Client: The target is the transcriptional regulator MraZ from Verrucomicrobiales: MQYVLVNSKESNDIRLFAGTVQHTLDDNHRVTVPARWRFEGLSELFAVPDPRQPFLILLPDSELKKIVNDLETAEDVEPLVRRQFVRQLFSRATPCPLDRQGRLVLPYEICSGLGLRGEVMLAGGGSRIEVWRPENWYENQTKEENSFANTADRVGL

The starting design is a 92-residue minibinder: LDLDLLRYQLDQARQLHYGREPPLNQLILFYYYAEYMLGQEDDPERSAKLKAALADFQEKRQEAAAIKDDDEKRAAVEEVLAAADKVIEIFE

Predicted complex (target, then binder):
């Protein structure tokens, strides 16, 4: 299959973050990214606060690029709105380098605003990692339970 | 207006560098935003100049990131910042 043969750097950019892990922030506000989520070449993640819900998004640089590319082909979004969103995305993003042990320092000011202290939930969100207060994570799971079940029925899960 | 964000990102990287903090991860954001702006450029000659300048910037940034010696790395970062200036000059 030719798709599999395009095992280039770009074809290896398809990243899926799945599962959850609860983690305690250390004294330096660091969290360890699980080894299963540390693909080859991952040296930093970009922290972006979610605009609506109380969690922090961690994105690889390839996902930032993909978001911008997908927006440029979104016919239902006006060009000015596209540019404003891209500008906001890049102005809100904070680089978080991973050390050799796979740890990164979460941005203090953003974490303070989101109540991310002590214990956090790292949740795989497909193309991104989400960092939640554990209480907020479980509360959100409860709110979304019916929507998940209804959609699962529709798509034959 | 978009150019103001590039200038801001470069200024932040400069403040980190001269404050003796690591600037190179901040410059990854500069690269991707400049690449986005390049994609909006309609003039082929200007687009070619931008493409070359941005490729030079990215190469220098990657080389600087690989240097372990502090003094050598700081000198290499100065070259990265100068390359970013050239990118901004072409957008102006």
């Amino acid at each position: 299959m030719q798709y599999v043969l395009v095992n280039s750097k770009e074809s290896n950019d398809i990243r899926l973050f799945a599962g959850t892990v609860q983690h305690t922030l250390d004294d330096n506000h660091r969290v360890t990214v699980p080894a299963r989520w540390r693909f080859e070449g991952l040296s930093e993640l970009f922290a972006v606060p979610d605009p609506r819900q109380p969690f922090l998004i961690l994105l690889p640089d390839s996902e930032l690029k993909k978001i911008v590319n997908d927006l440029e082909t979104a016919e239902d979004v006006e060009p000015l709105v596209r540019r404003q969103f891209v500008r906001q995305l890049f102005s809100r993003a904070t680089p978080c380098p991973l050390d050799r042990q796979g740890r990164l320092v979460l941005p203090y000011e953003i974490c303070s605003g989101l109540g991310l202290r002590g214990e956090v939930m790292l949740a795989g969100g497909g193309s991104r990692i989400e960092v939640w207060r554990p209480e907020n994570w479980y509360e959100n799971q409860t709110k979304e339970e019916n929507s998940f079940a209804n959609t699962a029925d529709r798509v034959g899960l | 207006l978009d150019l103001d964000l590039l200038r801001y990102q470069l200024d932040q990287a400069r403040q980190l560098h001269y404050g003796r903090e690591p600037p190179l991860n901040q410059l990854i954001l500069f690269y991707y935003y400049a690449e986005y702006m390049l994609g909006q450029e309609d003039d082929p000659e200007r687009s070619a100049k931008l493409k070359a300048a941005l490729a030079d910037f990215q190469e220098k940034r990657q080389e600087a990131a690989a240097i372990k010696d502090d003094d050598e790395k700081r000198a290499a970062v100065e070259e990265v910042l100068a390359a970013a200036d050239k990118v901004i000059e072409i957008f102006e």

How does it sit on the target?

Consultant: Nothing here is measured; every structure and effect on binding is a model's prediction. The binder leans mainly on its second helix. There, N25, I28 and L29 cover a patch formed by target E44, F46, F90, A93 and P95. Binder Y32 meets target D61, K65 and F90, while Y33 rests on target V86 and F90. Further along, E35 pairs with target K65, and Y36 and Q40 reach target E72. From the first helix, L5 lies against target R87 and S91.

Each step is compared with the template, meaning the best design so far.

Client: What does Y to F at position 33 do?

Consultant: It ranks worse. The tyrosine lies against target V86 and F90, and with phenylalanine the binder has no reliable placement. Only the hydroxyl is removed, so that group seems to matter, though the contacts do not show why.

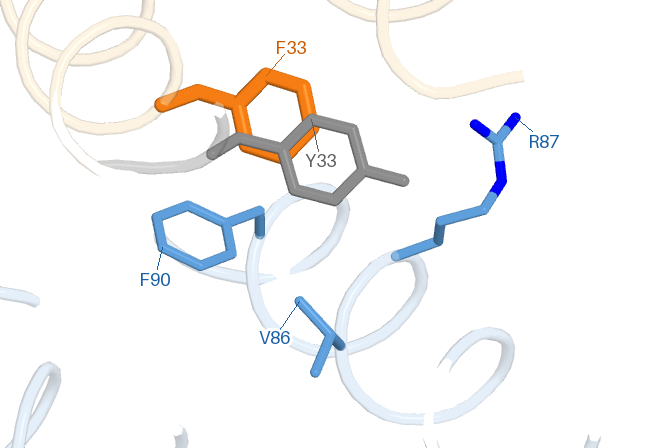
Y to F at position 33, with the old side chain gray, the new one orange, and target V86, R87 and F90 blue. Each close-up shows one of several predicted models, with close polar atoms joined by dashes; the text follows the consensus of the predictions, so the two can differ.

Client: And L to S at position 1?

Consultant: The calculation favors it, and it becomes the template. Leucine at this loop end has no lasting target contact, whereas serine grazes target R87. A small polar residue may suit an exposed terminus better. Elsewhere, binder N25 shifts from target P95 to E44, and Y36 loses its hydrogen bond to target E72, so the cause is uncertain.

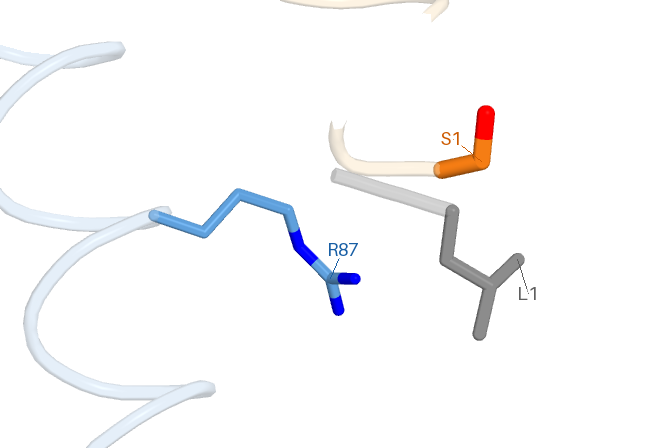
L to S at position 1, beside target R87.

Client: How about N to F at position 25?

Consultant: That ranks far worse. The asparagine, in the second helix, sits against target E44, and the variant finds no convincing pose. A bulky nonpolar ring probably fits poorly beside that carboxylate.

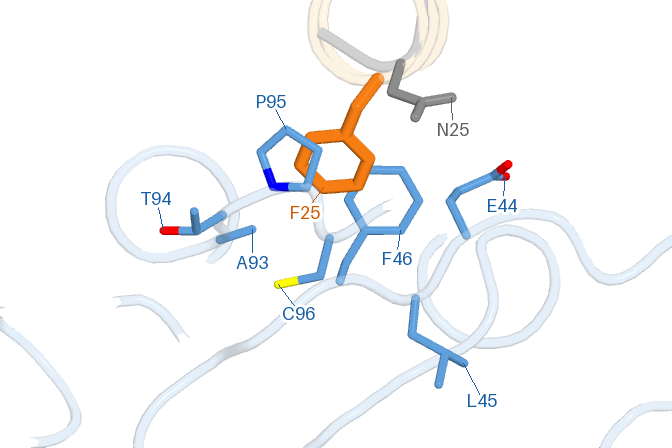
N to F at position 25, overlaid on the template's pose near target E44, F46 and P95.

Client: What happens with L to I at position 5?

Consultant: It is expected to reduce affinity sharply. Leucine nestles against target R87 and S91, but isoleucine leaves the docking uncertain. The two are equal in size, which points to shape: isoleucine branches next to the backbone and may not reach the same surface.

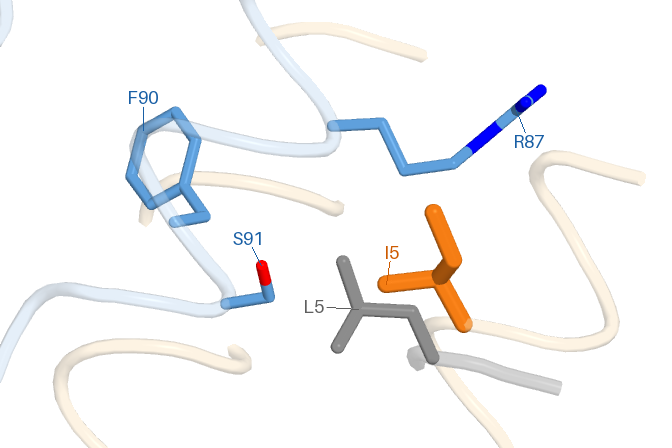
L to I at position 5, with target R87, F90 and S91.

Client: What about Y to N at position 33?

Consultant: The calculation strongly disfavors it. In the template, the ring spans target V86, R87 and F90; with asparagine, no dependable complex emerges. A short amide presumably cannot cover this largely nonpolar patch, which would explain why it fares worse than phenylalanine.

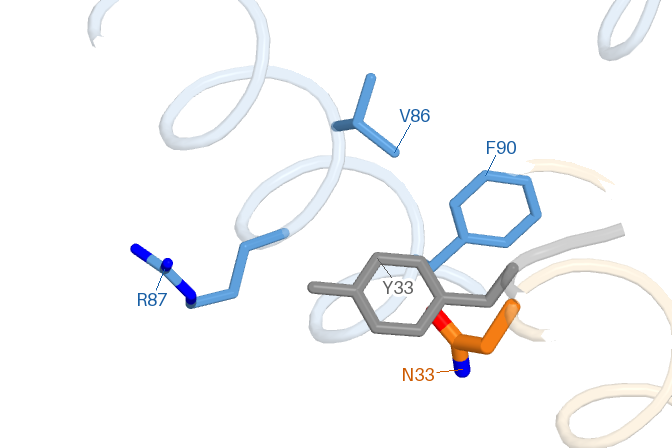
Y to N at position 33, with target V86, R87 and F90.

Client: And next door, Y to N at position 32?

Consultant: This variant ranks worse. Tyrosine lies across target D61, K65 and F90. With asparagine the binder adopts a different pose, where the new residue touches target L114 and G115 and hydrogen-bonds to R133 and the L114 backbone. The move suggests that the original site needs more nonpolar bulk here.

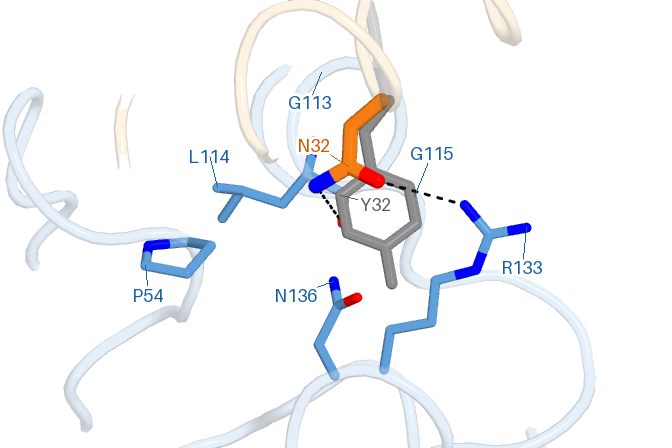
Y to N at position 32, with the old binder overlaid on the new pose near target L114, G115 and R133.

Client: How does Y to K at position 32 fare?

Consultant: It ranks far worse. The tyrosine's contacts give way to an unresolved pose. Lysine could in principle pair with target D61, but it would also bring positive charge close to target K65 and the nonpolar F90, which likely costs more.

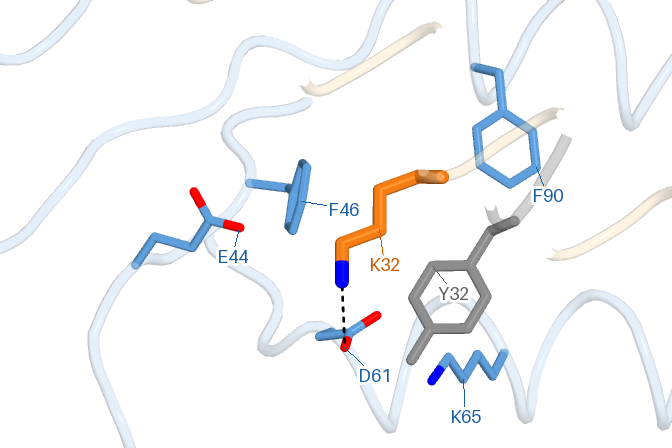
Y to K at position 32, with target D61, K65 and F90.

Client: What does L to T at position 5 give?

Consultant: A large drop in affinity is expected. Leucine's packing against target R87 and S91 has no clear replacement, as the binder cannot be placed with confidence. Threonine is smaller and more polar, and shares isoleucine's early branch, again suggesting that leucine's reach and shape matter.

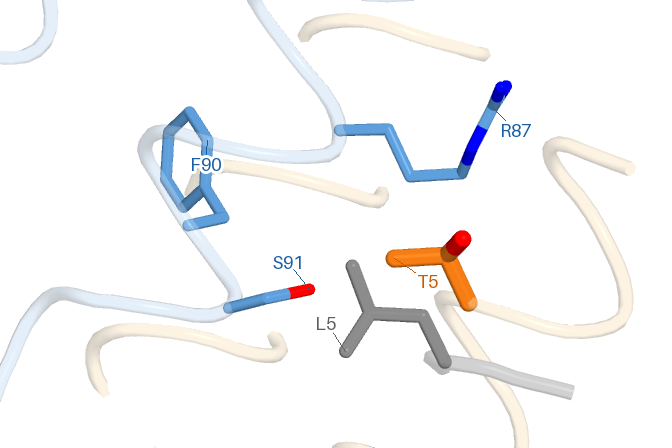
L to T at position 5, with target R87, F90 and S91.

Client: And D to L at position 2?

Consultant: It is heavily disfavored by the calculation. This aspartate, at the start of the first helix, forms a salt bridge with target R87. Leucine cannot pair with that charge, which may be why the variant lacks a settled pose.

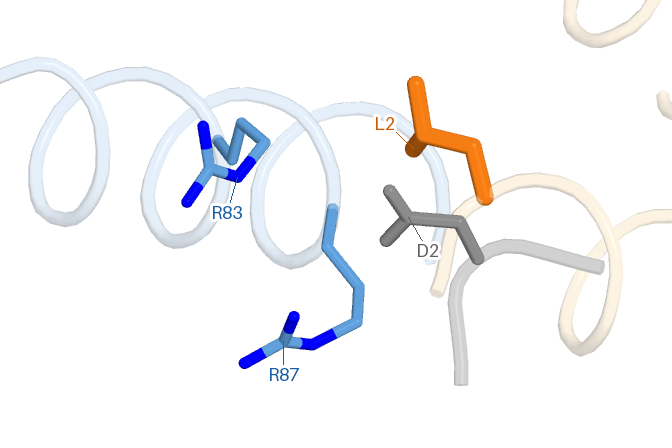
D to L at position 2, near target R83 and R87.

Client: What about Y to E at position 33?

Consultant: That substitution ranks far worse. The ring covering target V86, R87 and F90 is gone, and no trustworthy pose remains. Even with target R87 nearby, a negative charge apparently cannot stand in for aromatic packing.

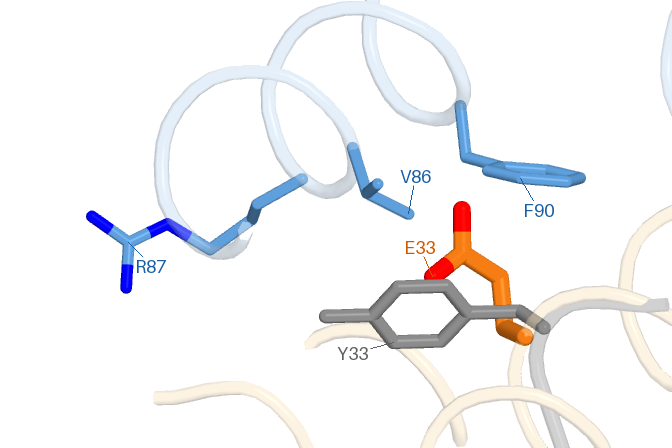
Y to E at position 33, overlaid on the template's pose beside target V86, R87 and F90.

Client: How about Y to L at position 32?

Consultant: It ranks better and is carried forward, alongside S1, in the new template. Leucine keeps the contacts with target K65 and F90 and trades the acidic D61 for the nonpolar L64. Taken with asparagine and lysine, this suggests a site that prefers a compact hydrophobic group. The gain comes despite binder Y36 losing touch with target R83.

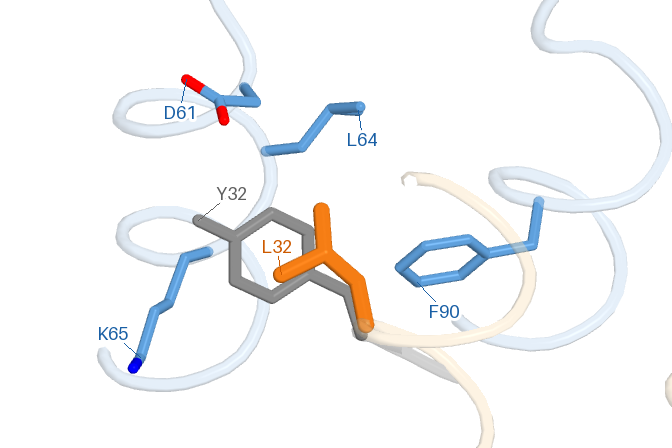
Y to L at position 32, with target D61, L64, K65 and F90.

Client: What follows from L to V at position 29?

Consultant: Affinity is expected to fall steeply. Leucine sits mid-interface among target F46, F90 and A93, and valine yields no credible arrangement. It is probably too short to fill that hydrophobic space, and is also less comfortable in a helix.

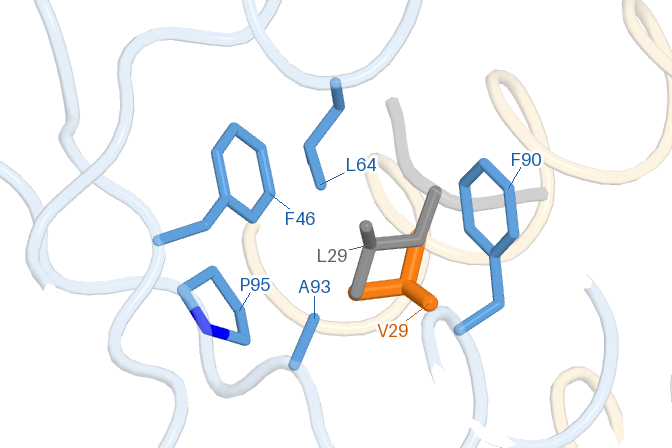
L to V at position 29, with target F46, F90 and A93.

Client: And E to W at position 35?

Consultant: The calculation disfavors it. Glutamate makes a salt bridge with target K65, while tryptophan spreads over target K65, V68 and N69. The broader contact seemingly does not repay the lost charge pair.

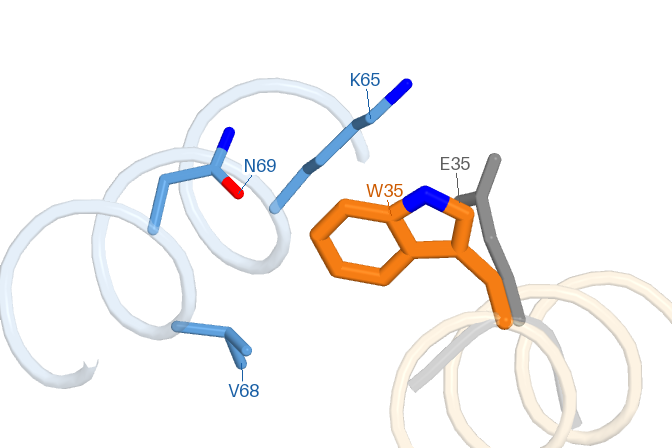
E to W at position 35, with target K65, V68 and N69.

Client: What does Y to I at position 36 do?

Consultant: It ranks far worse. Tyrosine stretches between target V68, E72 and V86, whereas the isoleucine variant has no well-defined placement. A shorter, branched side chain likely cannot span those helical residues.

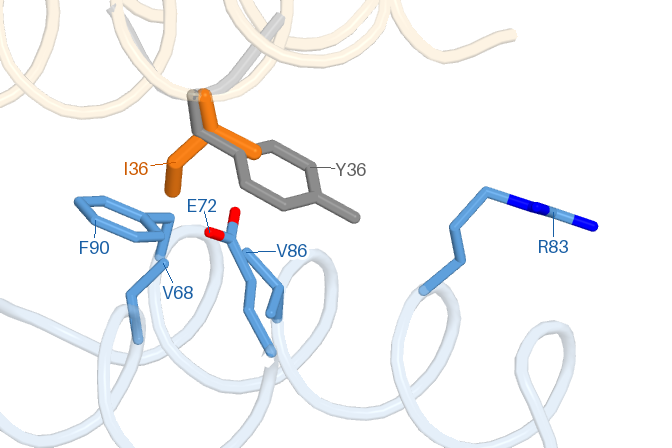
Y to I at position 36, overlaid on the template's pose near target V68, E72 and V86.

Client: And N to S at position 25?

Consultant: This ranks far better and becomes the template. Asparagine rests against target E44 and P95; serine stays against E44 and adds a hydrogen bond to it, while binder Q26 takes up contact with P95. Given the phenylalanine result, a small hydrogen-bond donor appears to suit this spot.

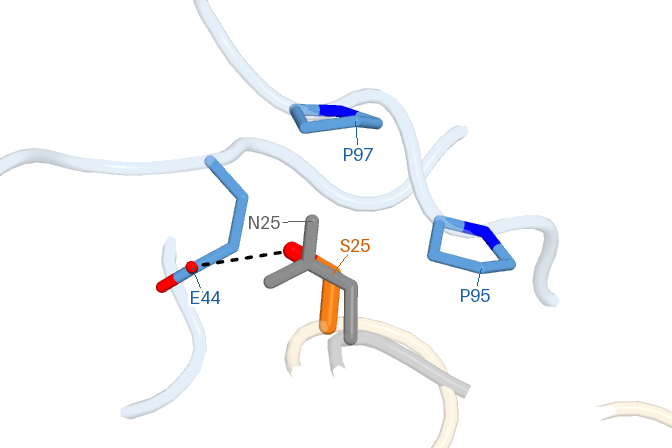
N to S at position 25, with target E44, P95 and P97.

Client: Which design ranks best overall?

Consultant: The one combining L to S at position 1, N to S at position 25 and Y to L at position 32: SDLDLLRYQLDQARQLHYGREPPLSQLILFYLYAEYMLGQEDDPERSAKLKAALADFQEKRQEAAAIKDDDEKRAAVEEVLAAADKVIEIFE

It ranks far better than the start, and its interface is predicted with confidence.

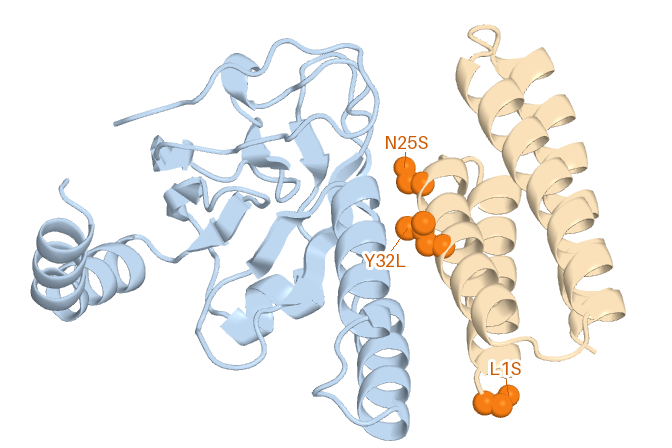
The whole final complex, with the target pale blue, the binder pale orange, and side chains that differ from the start as orange spheres.

Client: So what does this target want from a binder?

Consultant: The predictions favor a hydrophobic center built around target F90: leucines at binder positions 29 and 32, tyrosine at 33, and leucine at 5 reaching in from the first helix. Tyrosine at 36 extends that surface over target V68 and V86.

Around the center, they favor matched polar partners: serine at 25 for target E44, glutamate at 35 for target K65, and aspartate at 2 for target R87, which also hydrogen-bonds to the backbone of binder S1.

They disfavor swapping the leucines at 5 and 29 or the tyrosine at 36 for residues branched next to the backbone, putting a charge or short amide at 32 or 33, removing the hydroxyl at 33, placing a bulky ring at 25, and trading either salt bridge for a hydrophobic side chain.